# A nanobody against F420-dependent NADP reductase

The target is F420-dependent NADP reductase from Methanothermobacter marburgensis: MKIAVLGGTGDQGLGLALRLALAGEEVIIGSRDAEKAVSAAQKVLEIAERDDLKVKGATNAEAAEEAEVAILTVPLQAQMATLGSVKEAIKGKVLIDATVPIDSCLGGSAVRYIDLWDGSAAERAARFLEDQGTRVAAAFNNISASALLDITGPVDCDCLIASDHRDALDLASELAEKIDGVRAIDCGGLENARVIEKITPLLINLNIKNRIRNAGIRITNLPE

The starting binder is a nanobody, numbered sequentially along its chain rather than by an antibody scheme: QVQLQESGGGLVQPGGSLRLSCAASGFTFGDYDMYWVRQAPEKGLEWVSTISAGGLITYYKDSVKGRFTVSRDNAKNTLYLQMNSLKPEDAAQYYCAAENNYSEDDEDYRGQGTQVTVSS

Here is the predicted structure of the unmutated complex.
């Protein structure tokens, strides 16, 4: 399927684009700057050491318009501006929100969760898009960008997914399962993004404490 | 308040090297893609290199690829540009910048620049 990765020139977004392209999906990397997005698409080909992957770059709006599903990978500070720029293009589509409301603190903890009035970044996106028929899922928040970019091995992390819409949940799960080593975990309604988004700062702080880059999480004892 | 302070510019002969530094404060440095732009006299700003917020991905203008290396130290809130095999066409005012994506009207953060001069 055609997948837009909005703001996909950064660590997380490029990692997702790389893994989905390697799985055979058609990926359109979005950015404010189309030239930077084109450069990011070339970076995917370089990292994969392949020139036959279906990956290209465009502006966020162009990527969202062409795609069947959009993944939002921008930092919190860019969430609303980016959603505004693509709101019409994602009307009636699924949006997967990987945004984590975190703050990298000077002199204190390496990162902290930012409490939002909406409860979570995903719930804020859903409220903003409510009148557009866009169905929102929270996913990919807890997967290490380093792990995604290191294609020498599988990603050792479960993908925790929350949505109020069955089709958004199923689509996010399908995409997550295409990433080697990743298992999709249905975490229930979108309000569970409040917990899911908090796992990211925990894993980042564990990375810093242990001088690693790829801490992940596995939910044990679930039925297969 | 946001501050970006470049240093390390100077006069160098063709083929020489310089290392630019950019000290950042007043914003969450580790959340921003950082980049270098340069401006020669009577020319517009020219993008040189970008490094992702986590430092995992680097991008270069074709004319500097292989000669310049961008890096960052998020613990020190510092961006670097190692410039090797400098050419006269690399002479410019070099600016450190942070990509600001919060609204379409917001400008990127940019420092005051440091001058690189290449002369025989």
């Amino acid at each position: 399927m055609k997948i837009a990765v909005l703001g996909g020139t950064g660590d997380q977004g490029l990692g997702l684009a790389l893994r989905l392209a390697l799985a055979g999906e058609e990926v359109i990397i979005g950015s404010r700057d189309a030239e930077k997005a084109v450069s990011a698409a070339q970076k995917v080909l370089e990292i994969a050491e392949r020139d036959d992957l279906k990956v290209k770059g465009a502006t966020n709006a162009e990527a969202a318009e062409e795609a069947e599903v959009a993944i939002l990978t921008v930092p919190l500070q860019a969430q609303m501006a980016t959603l505004g720029s693509v709101k019409e293009a994602i009307k009636g589509k699924v949006l997967i929100d990987a945004t984590v409301p975190i703050d990298s603190c000077l002199g204190g903890s390496a990162v902290r969760y930012i409490d939002l009035w909406d409860g979570s970044a995903a719930e804020r996106a859903a409220r903003f898009l409510e009148d557009q028929g866009t169905r929102v899922a929270a996913a990919f928040n807890n997967i290490s960008a380093s792990a995604l970019l290191d294609i020498t091995g599988p990603v050792d992390c479960d993908c925790l997914i929350a949505s109020d819409h069955r089709d958004a949940l199923d689509l996010a799960s399908e995409l997550a399962e295409k990433i080697d080593g990743v298992r999709a975990i249905d975490c229930g309604g979108l309000e569970n993004a409040r917990v899911i988004e908090k796992i990211t700062p925990l894993l980042i702080n564990l990375n810093i404490k242990n001088r690693i880059r790829n801490a992940g999480i596995r939910i044990t004892n679930l039925p297969e | 308040q946001v501050q970006l302070q470049e240093s390390g510019g100077g006069l160098v002969q063709p083929g020489g090297s310089l290392r630019l530094s950019c000290a950042a404060s007043g914003f969450t440095f580790g959340d921003y893609d950082m980049y270098w732009v340069r401006q020669a006299p009577e020319k517009g700003l020219e993008w040189v290199s970008t490094i992702s917020a986590g430092g995992l991905i680097t991008y270069y203008k074709d004319s500097v690829k292989g000669r310049f290396t961008v890096s960052r130290d998020n613990a020190k809130n510092t961006l670097y540009l190692q410039m090797n095999s400098l050419k006269p066409e690399d002479a410019a005012q070099y600016y450190c910048a942070a990509e600001n994506n919060y609204s379409e009207d917001d400008e990127d953060y940019r420092g005051q620049g440091t001058q690189v001069t290449v002369s025989s």

The site mixes charged and nonpolar surfaces. The binder's CDR2 loop hydrogen-bonds to target D11 and K43 and lies against target L14 and L149. CDR1 meets the target loop bearing D103 and S104, while CDR3 reaches target R32, K36, Q77 and A78.

Every structure and binding effect described here comes from computation, not measurement. Each mutant is built on, and compared with, the reference: the best design so far, initially the starting binder.

## The CDR2 turn and the CDR3 loop

The binder replacement G55->S makes the modelled interaction far weaker. G55 only grazes target D11, and the mutant cannot be placed reliably, so contacts do not explain the loss. Binder G54 and L56 both bond to D11 through their backbones, and glycine may permit the turn that this requires.

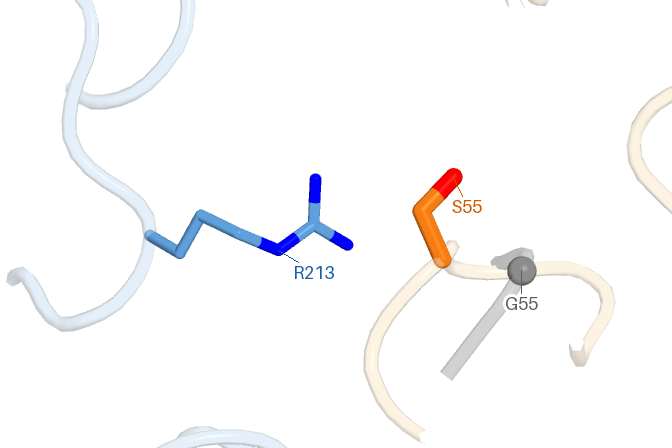
G55->S near target R213, with the old side chain in gray, the new one in orange and the target in blue. These views use one predicted model apiece and draw its polar contacts as dashes; only those that persist from model to model count as bonds in the text.

With N101->H/Y102->D in CDR3, predicted affinity falls steeply. In the reference, binder N101 hydrogen-bonds to target R32 and touches A78, while binder Y102 rests on target Q77. The mutant has no dependable binding geometry, and this pair alone cannot show which replacement is responsible.

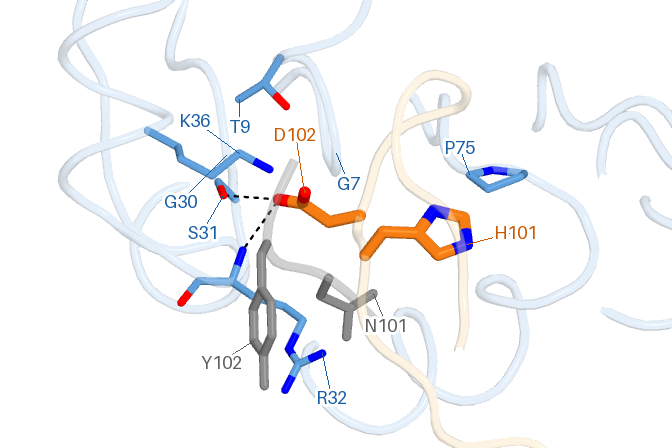
N101->H/Y102->D, with the old binder overlaid on the new pose near target T9, R32, K36 and P75.

Y102->D by itself also leaves the modelled interaction far weaker. The ring that lay against target Q77 is gone, and again the pose is uncertain. Aspartate is therefore sufficient for a large loss, perhaps because a short, charged side chain is costly to shield from water here.

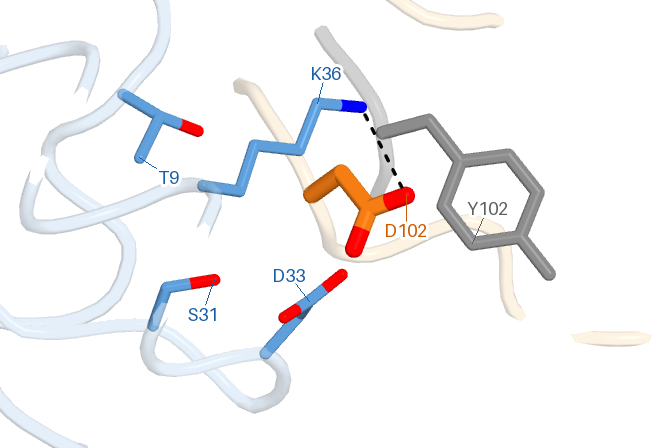
Y102->D, with the old binder overlaid on the new pose near target T9, S31, D33 and K36.

## CDR1 and the neighbouring surfaces

Predicted affinity rises with D31->F/Y102->F, and this mutant becomes the reference. Binder D31 hydrogen-bonds to target S104 but sits near the like charge of target D103; F31 instead lies against target I102 and D103. Binder F102 keeps the contact with target Q77 while shedding a hydroxyl. Either change could plausibly help, and this comparison does not separate them.

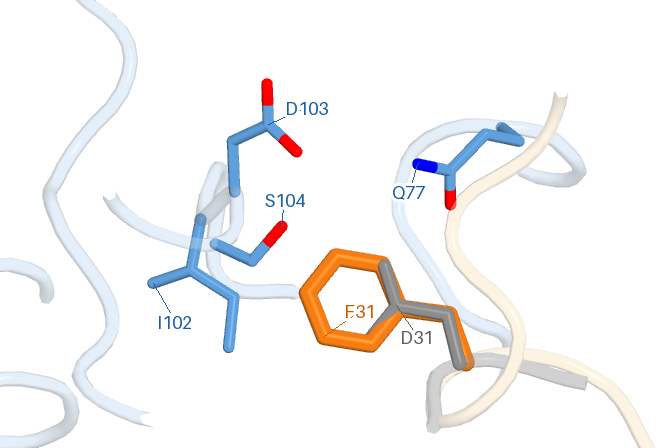
D31->F beside target Q77, I102, D103 and S104.

L56->W, in CDR2, greatly weakens the modelled interaction. Leucine nestles among target D11, A145, S146, L149 and R213, and its backbone bonds to D11. Tryptophan still touches D11, S146 and R213 but loses A145, L149 and the hydrogen bond. The indole is probably too bulky to seat in the same way, and a new bond from binder Y32 to target Q77 does not compensate.

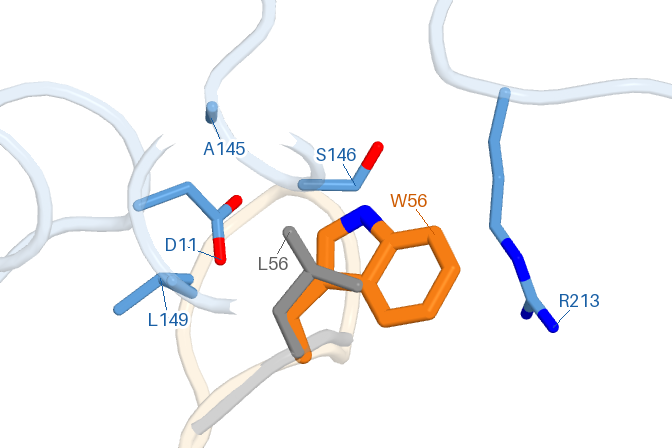
L56->W among target D11, A145, S146, L149 and R213.

T28->P leaves predicted affinity about where it was, and the reference keeps threonine. Both residues only skim target D103 and S104, which suggests that this edge of CDR1 contributes little.

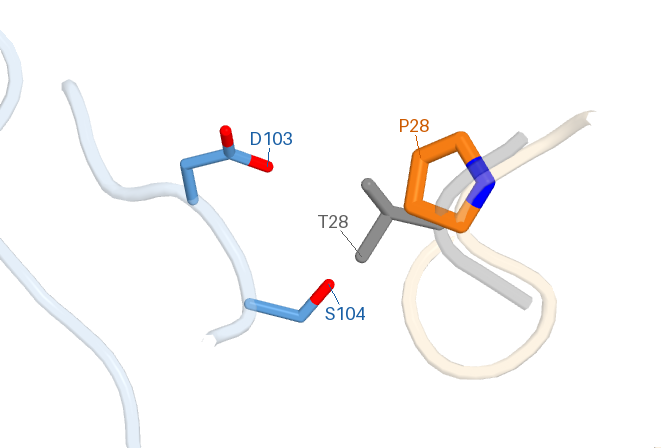
T28->P beside target D103 and S104.

The reversal F31->D makes little difference to the modelled interaction and is not retained. Contact with target I102 and D103 gives way to hydrogen bonds with target Q77 and S104. This mutant differs from the starting binder only by Y102->F, yet it roughly matches the reference. The earlier gain therefore seems to owe more to position 102 than to position 31.

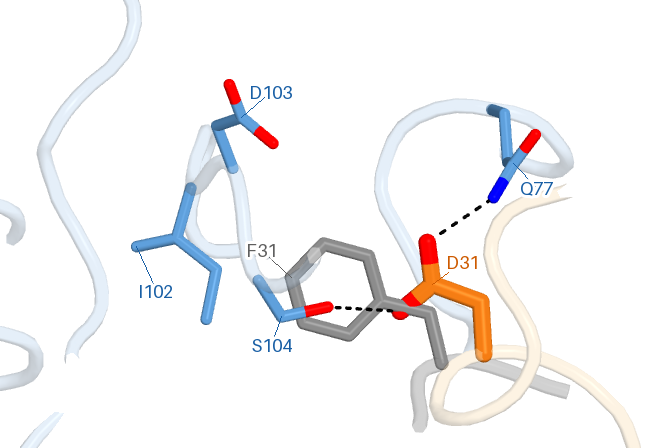
F31->D near target Q77, I102, D103 and S104.

With F31->N, predicted affinity again holds steady, and F31 stays. Asparagine hydrogen-bonds to target Q77 and S104, and its backbone also bonds to Q77. Polar contacts can apparently stand in for the packing of the ring.

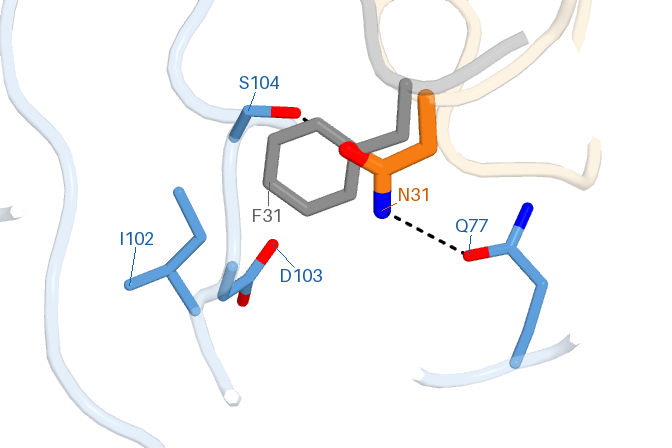
F31->N near target Q77, I102, D103 and S104.

## CDR2 along the target helices

I57->V strengthens the modelled interaction and is carried forward. Isoleucine touches target L14, K43 and L149, whereas valine, shorter by one carbon, keeps only L14. Meanwhile binder S52 settles against target G10. The smaller side chain may let the whole loop sit more comfortably, an advantage that its own contacts would not reveal.

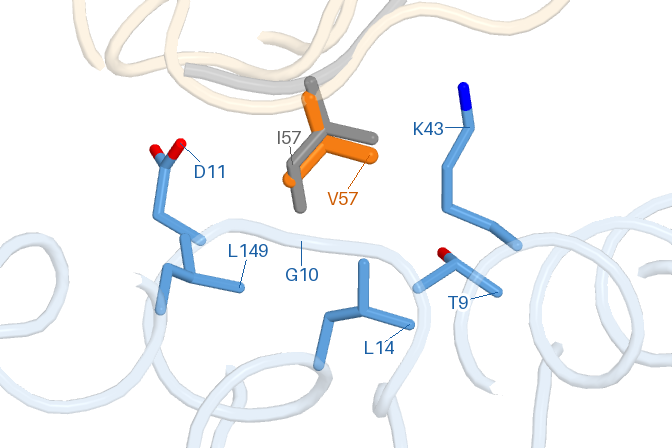
I57->V among target G10, D11, L14, K43 and L149.

Predicted affinity falls sharply with Y59->T. Tyrosine lies along target S39, A40 and K43 and reaches the backbone of target T9 with a hydrogen bond. Threonine retains only S39. Elsewhere, binder D33 exchanges its salt bridge to target K36 for a hydrogen bond to T9. Both side chains carry a hydroxyl, so the length and broad face of tyrosine are the likely assets.

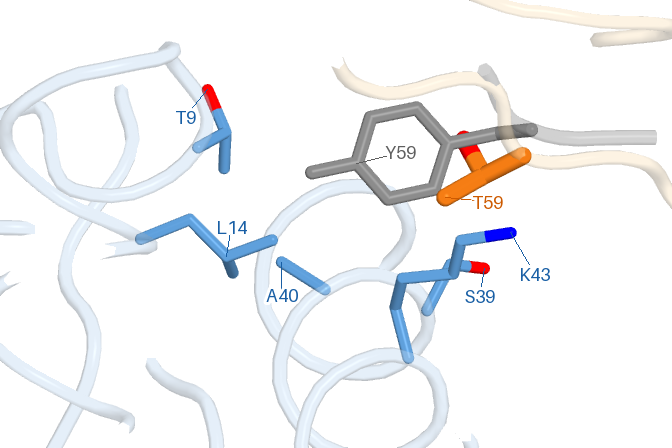
Y59->T among target T9, L14, S39, A40 and K43.

The modelled interaction gets weaker with G55->N/S103->L. Binder N55, like glycine, scarcely meets target D11. Binder S103 brushes target R32 and A81, and L103 brushes only A81. The clearer changes lie elsewhere: binder L56 loses its backbone bond to target D11, binder S52 leaves target G10, and binder D33 loses its salt bridge to target K36. A disturbed CDR2 turn would fit both this mutant and G55->S, although a contribution from L103 cannot be excluded.

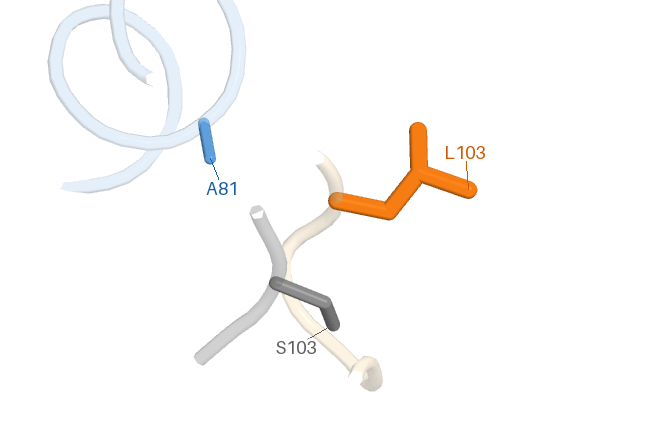
S103->L beside target A81.

## Around target Q77 and S104

T28->P, now on the reference containing V57, leaves the modelled interaction essentially unchanged. Threonine lightly touches target D103 and S104, and proline only S104. Contacts appear elsewhere, including those from binder G54 and L56 to target R213, but bring no clear benefit, and T28 remains.

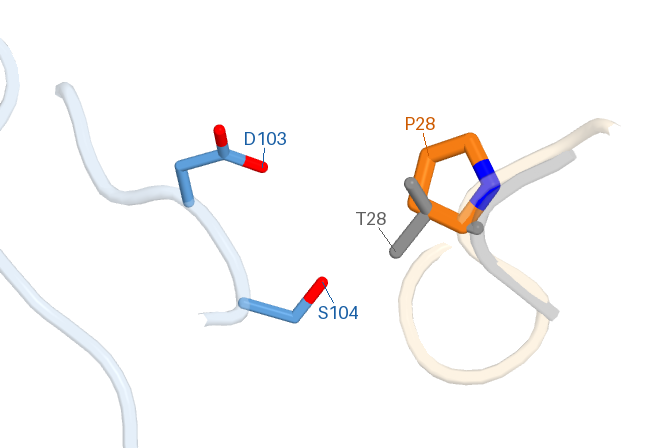
T28->P next to target D103 and S104.

On the same reference, F31->N has no appreciable effect on predicted affinity and is not kept. Packing against target I102 and D103 is traded for a backbone bond to target Q77 and a hydrogen bond to target S104. The exchange appears as even as it was before.

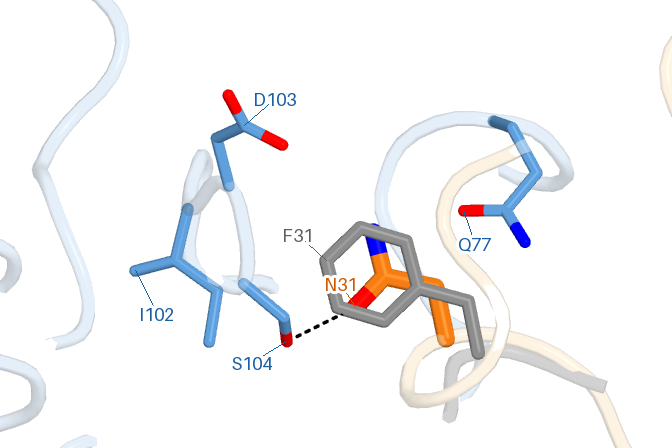
F31->N next to target Q77, I102, D103 and S104.

Predicted affinity falls with V57->I/F102->H. Histidine rests on target Q77, as phenylalanine does. Isoleucine adds target D11, K43 and L149 to the contact with L14, but binder S52 leaves target G10, and binder L56 loses its backbone bond to D11 and its contact with target S146. This agrees with the idea that isoleucine crowds CDR2, though histidine may share responsibility.

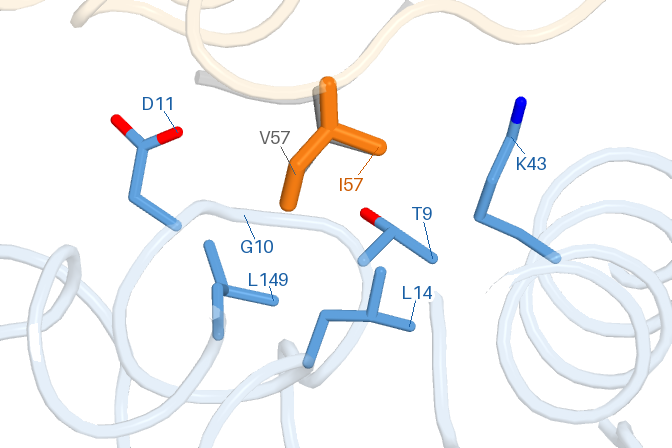
V57->I among target G10, D11, L14, K43 and L149.

After F102->Q the modelled interaction is about as strong as before, and F102 stays in the reference. Glutamine makes only glancing contact with target Q77 and A81, where the ring lay against Q77. An aromatic residue thus seems dispensable here, and the contacts do not explain why phenylalanine appears to do better than tyrosine. The salt bridge from binder D33 to target K36 also disappears without a net cost.

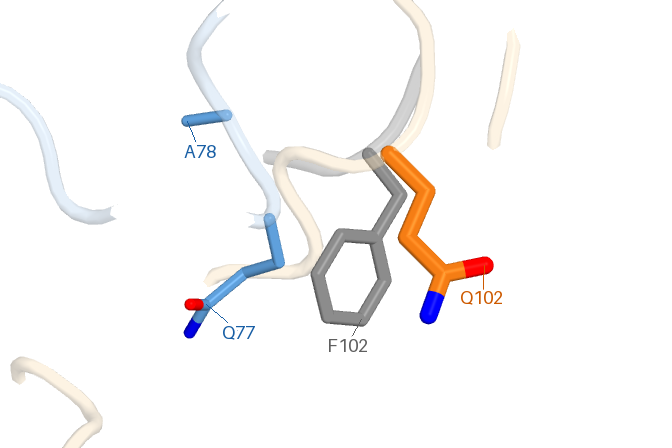
F102->Q beside target Q77 and A78.

F31->K makes the modelled interaction weaker. In place of the ring's packing, lysine forms a salt bridge with target D103, a hydrogen bond to the backbone of target I102 and a backbone bond to target Q77. These favorable-looking contacts do not account for the result. Dehydrating and immobilizing a long, charged side chain may cost more than they return, whereas the shorter aspartate and asparagine are tolerated.

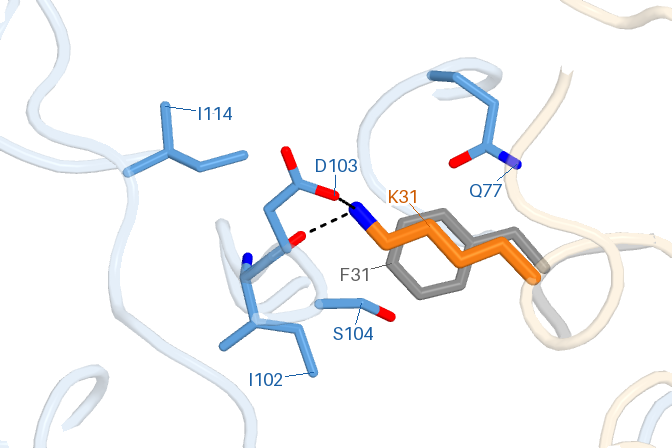
F31->K among target Q77, I102, D103, S104 and I114.

## Charged residues of the site

E99->Q, in CDR3, hardly moves predicted affinity, so glutamate is retained. Its salt bridge with target K36 becomes a hydrogen bond in the mutant. A neutral polar partner appears to serve this lysine about as well as a charged one.

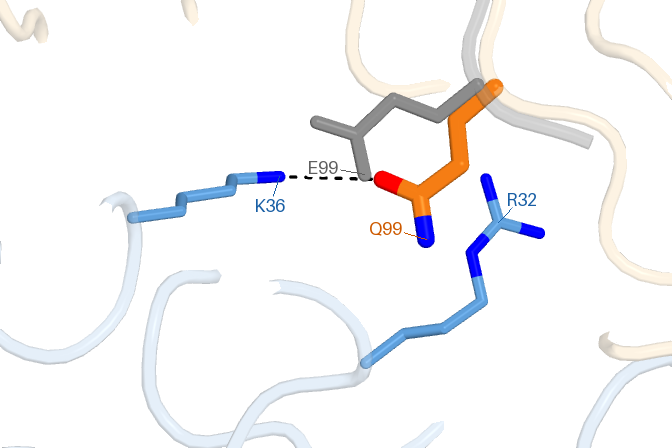
E99->Q beside target R32 and K36.

With T58->D in CDR2, predicted affinity rises, and the mutant becomes the reference. The backbone hydrogen bond to target K43 persists, and the new carboxylate adds a salt bridge to the same lysine. No other contacts change, so the ion pair is the likely source of the gain. The existing backbone bond may help by holding the partners close together.

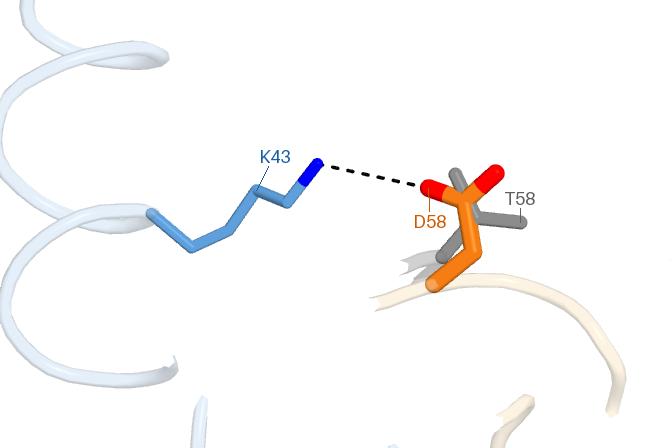
T58->D beside target K43.

F31->D on this reference leaves the modelled interaction much the same and is not adopted. The ring's contacts with target I102, D103 and S104 give way to a backbone bond to target Q77 and a hydrogen bond to S104. These may offset both the lost packing and the nearby negative charge of target D103.

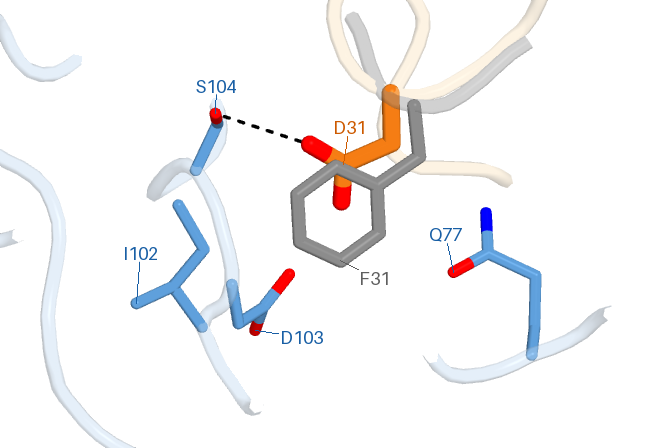
F31->D beside target Q77, I102, D103 and S104.

## The interface as a whole

The best design carries D31->F/I57->V/T58->D/Y102->F: QVQLQESGGGLVQPGGSLRLSCAASGFTFGFYDMYWVRQAPEKGLEWVSTISAGGLVDYYKDSVKGRFTVSRDNAKNTLYLQMNSLKPEDAAQYYCAAENNFSEDDEDYRGQGTQVTVSS

Its predicted affinity is far higher than that of the starting binder, although the interface is modelled with only moderate confidence.

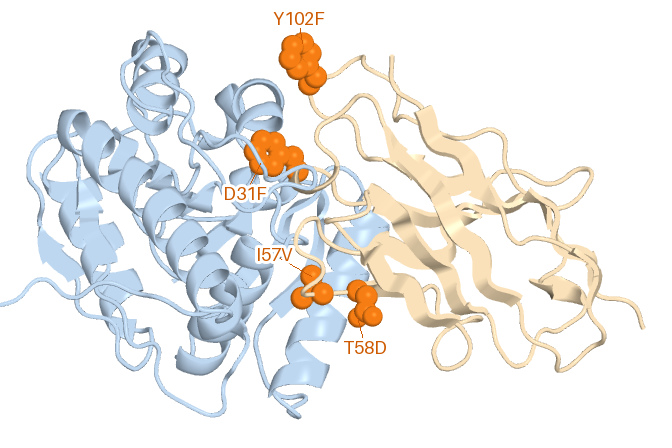
The whole final complex, with the target in pale blue, the binder in pale orange and the side chains that differ from the start as orange spheres.

The predictions favor a binder anchored by a closely fitted CDR2. Binder S52 and the backbones of G54 and L56 bond to target D11, with glycine preferred at position 55. Leucine suits binder position 56, against target A145, S146 and L149, and a compact valine suits 57, against target L14. Aspartate at 58 pairs with target K43, and tyrosine at 59 spans from target T9 to the helix bearing S39 and A40.

Around this core, the modelled binder meets target R32 with N100, N101 and D108, and target E46 with K65, although none of these is tested alone. Glutamate or glutamine at binder position 99 serves target K36. The edges are more permissive, accepting threonine or proline at 28, phenylalanine, aspartate or asparagine at 31, and phenylalanine or glutamine at 102. The predictions argue against giving up glycine at 55, a bulky ring at 56, a short side chain at 59, lysine at 31 and aspartate at 102. They favor preserving the fit of CDR2 over adding contacts for their own sake.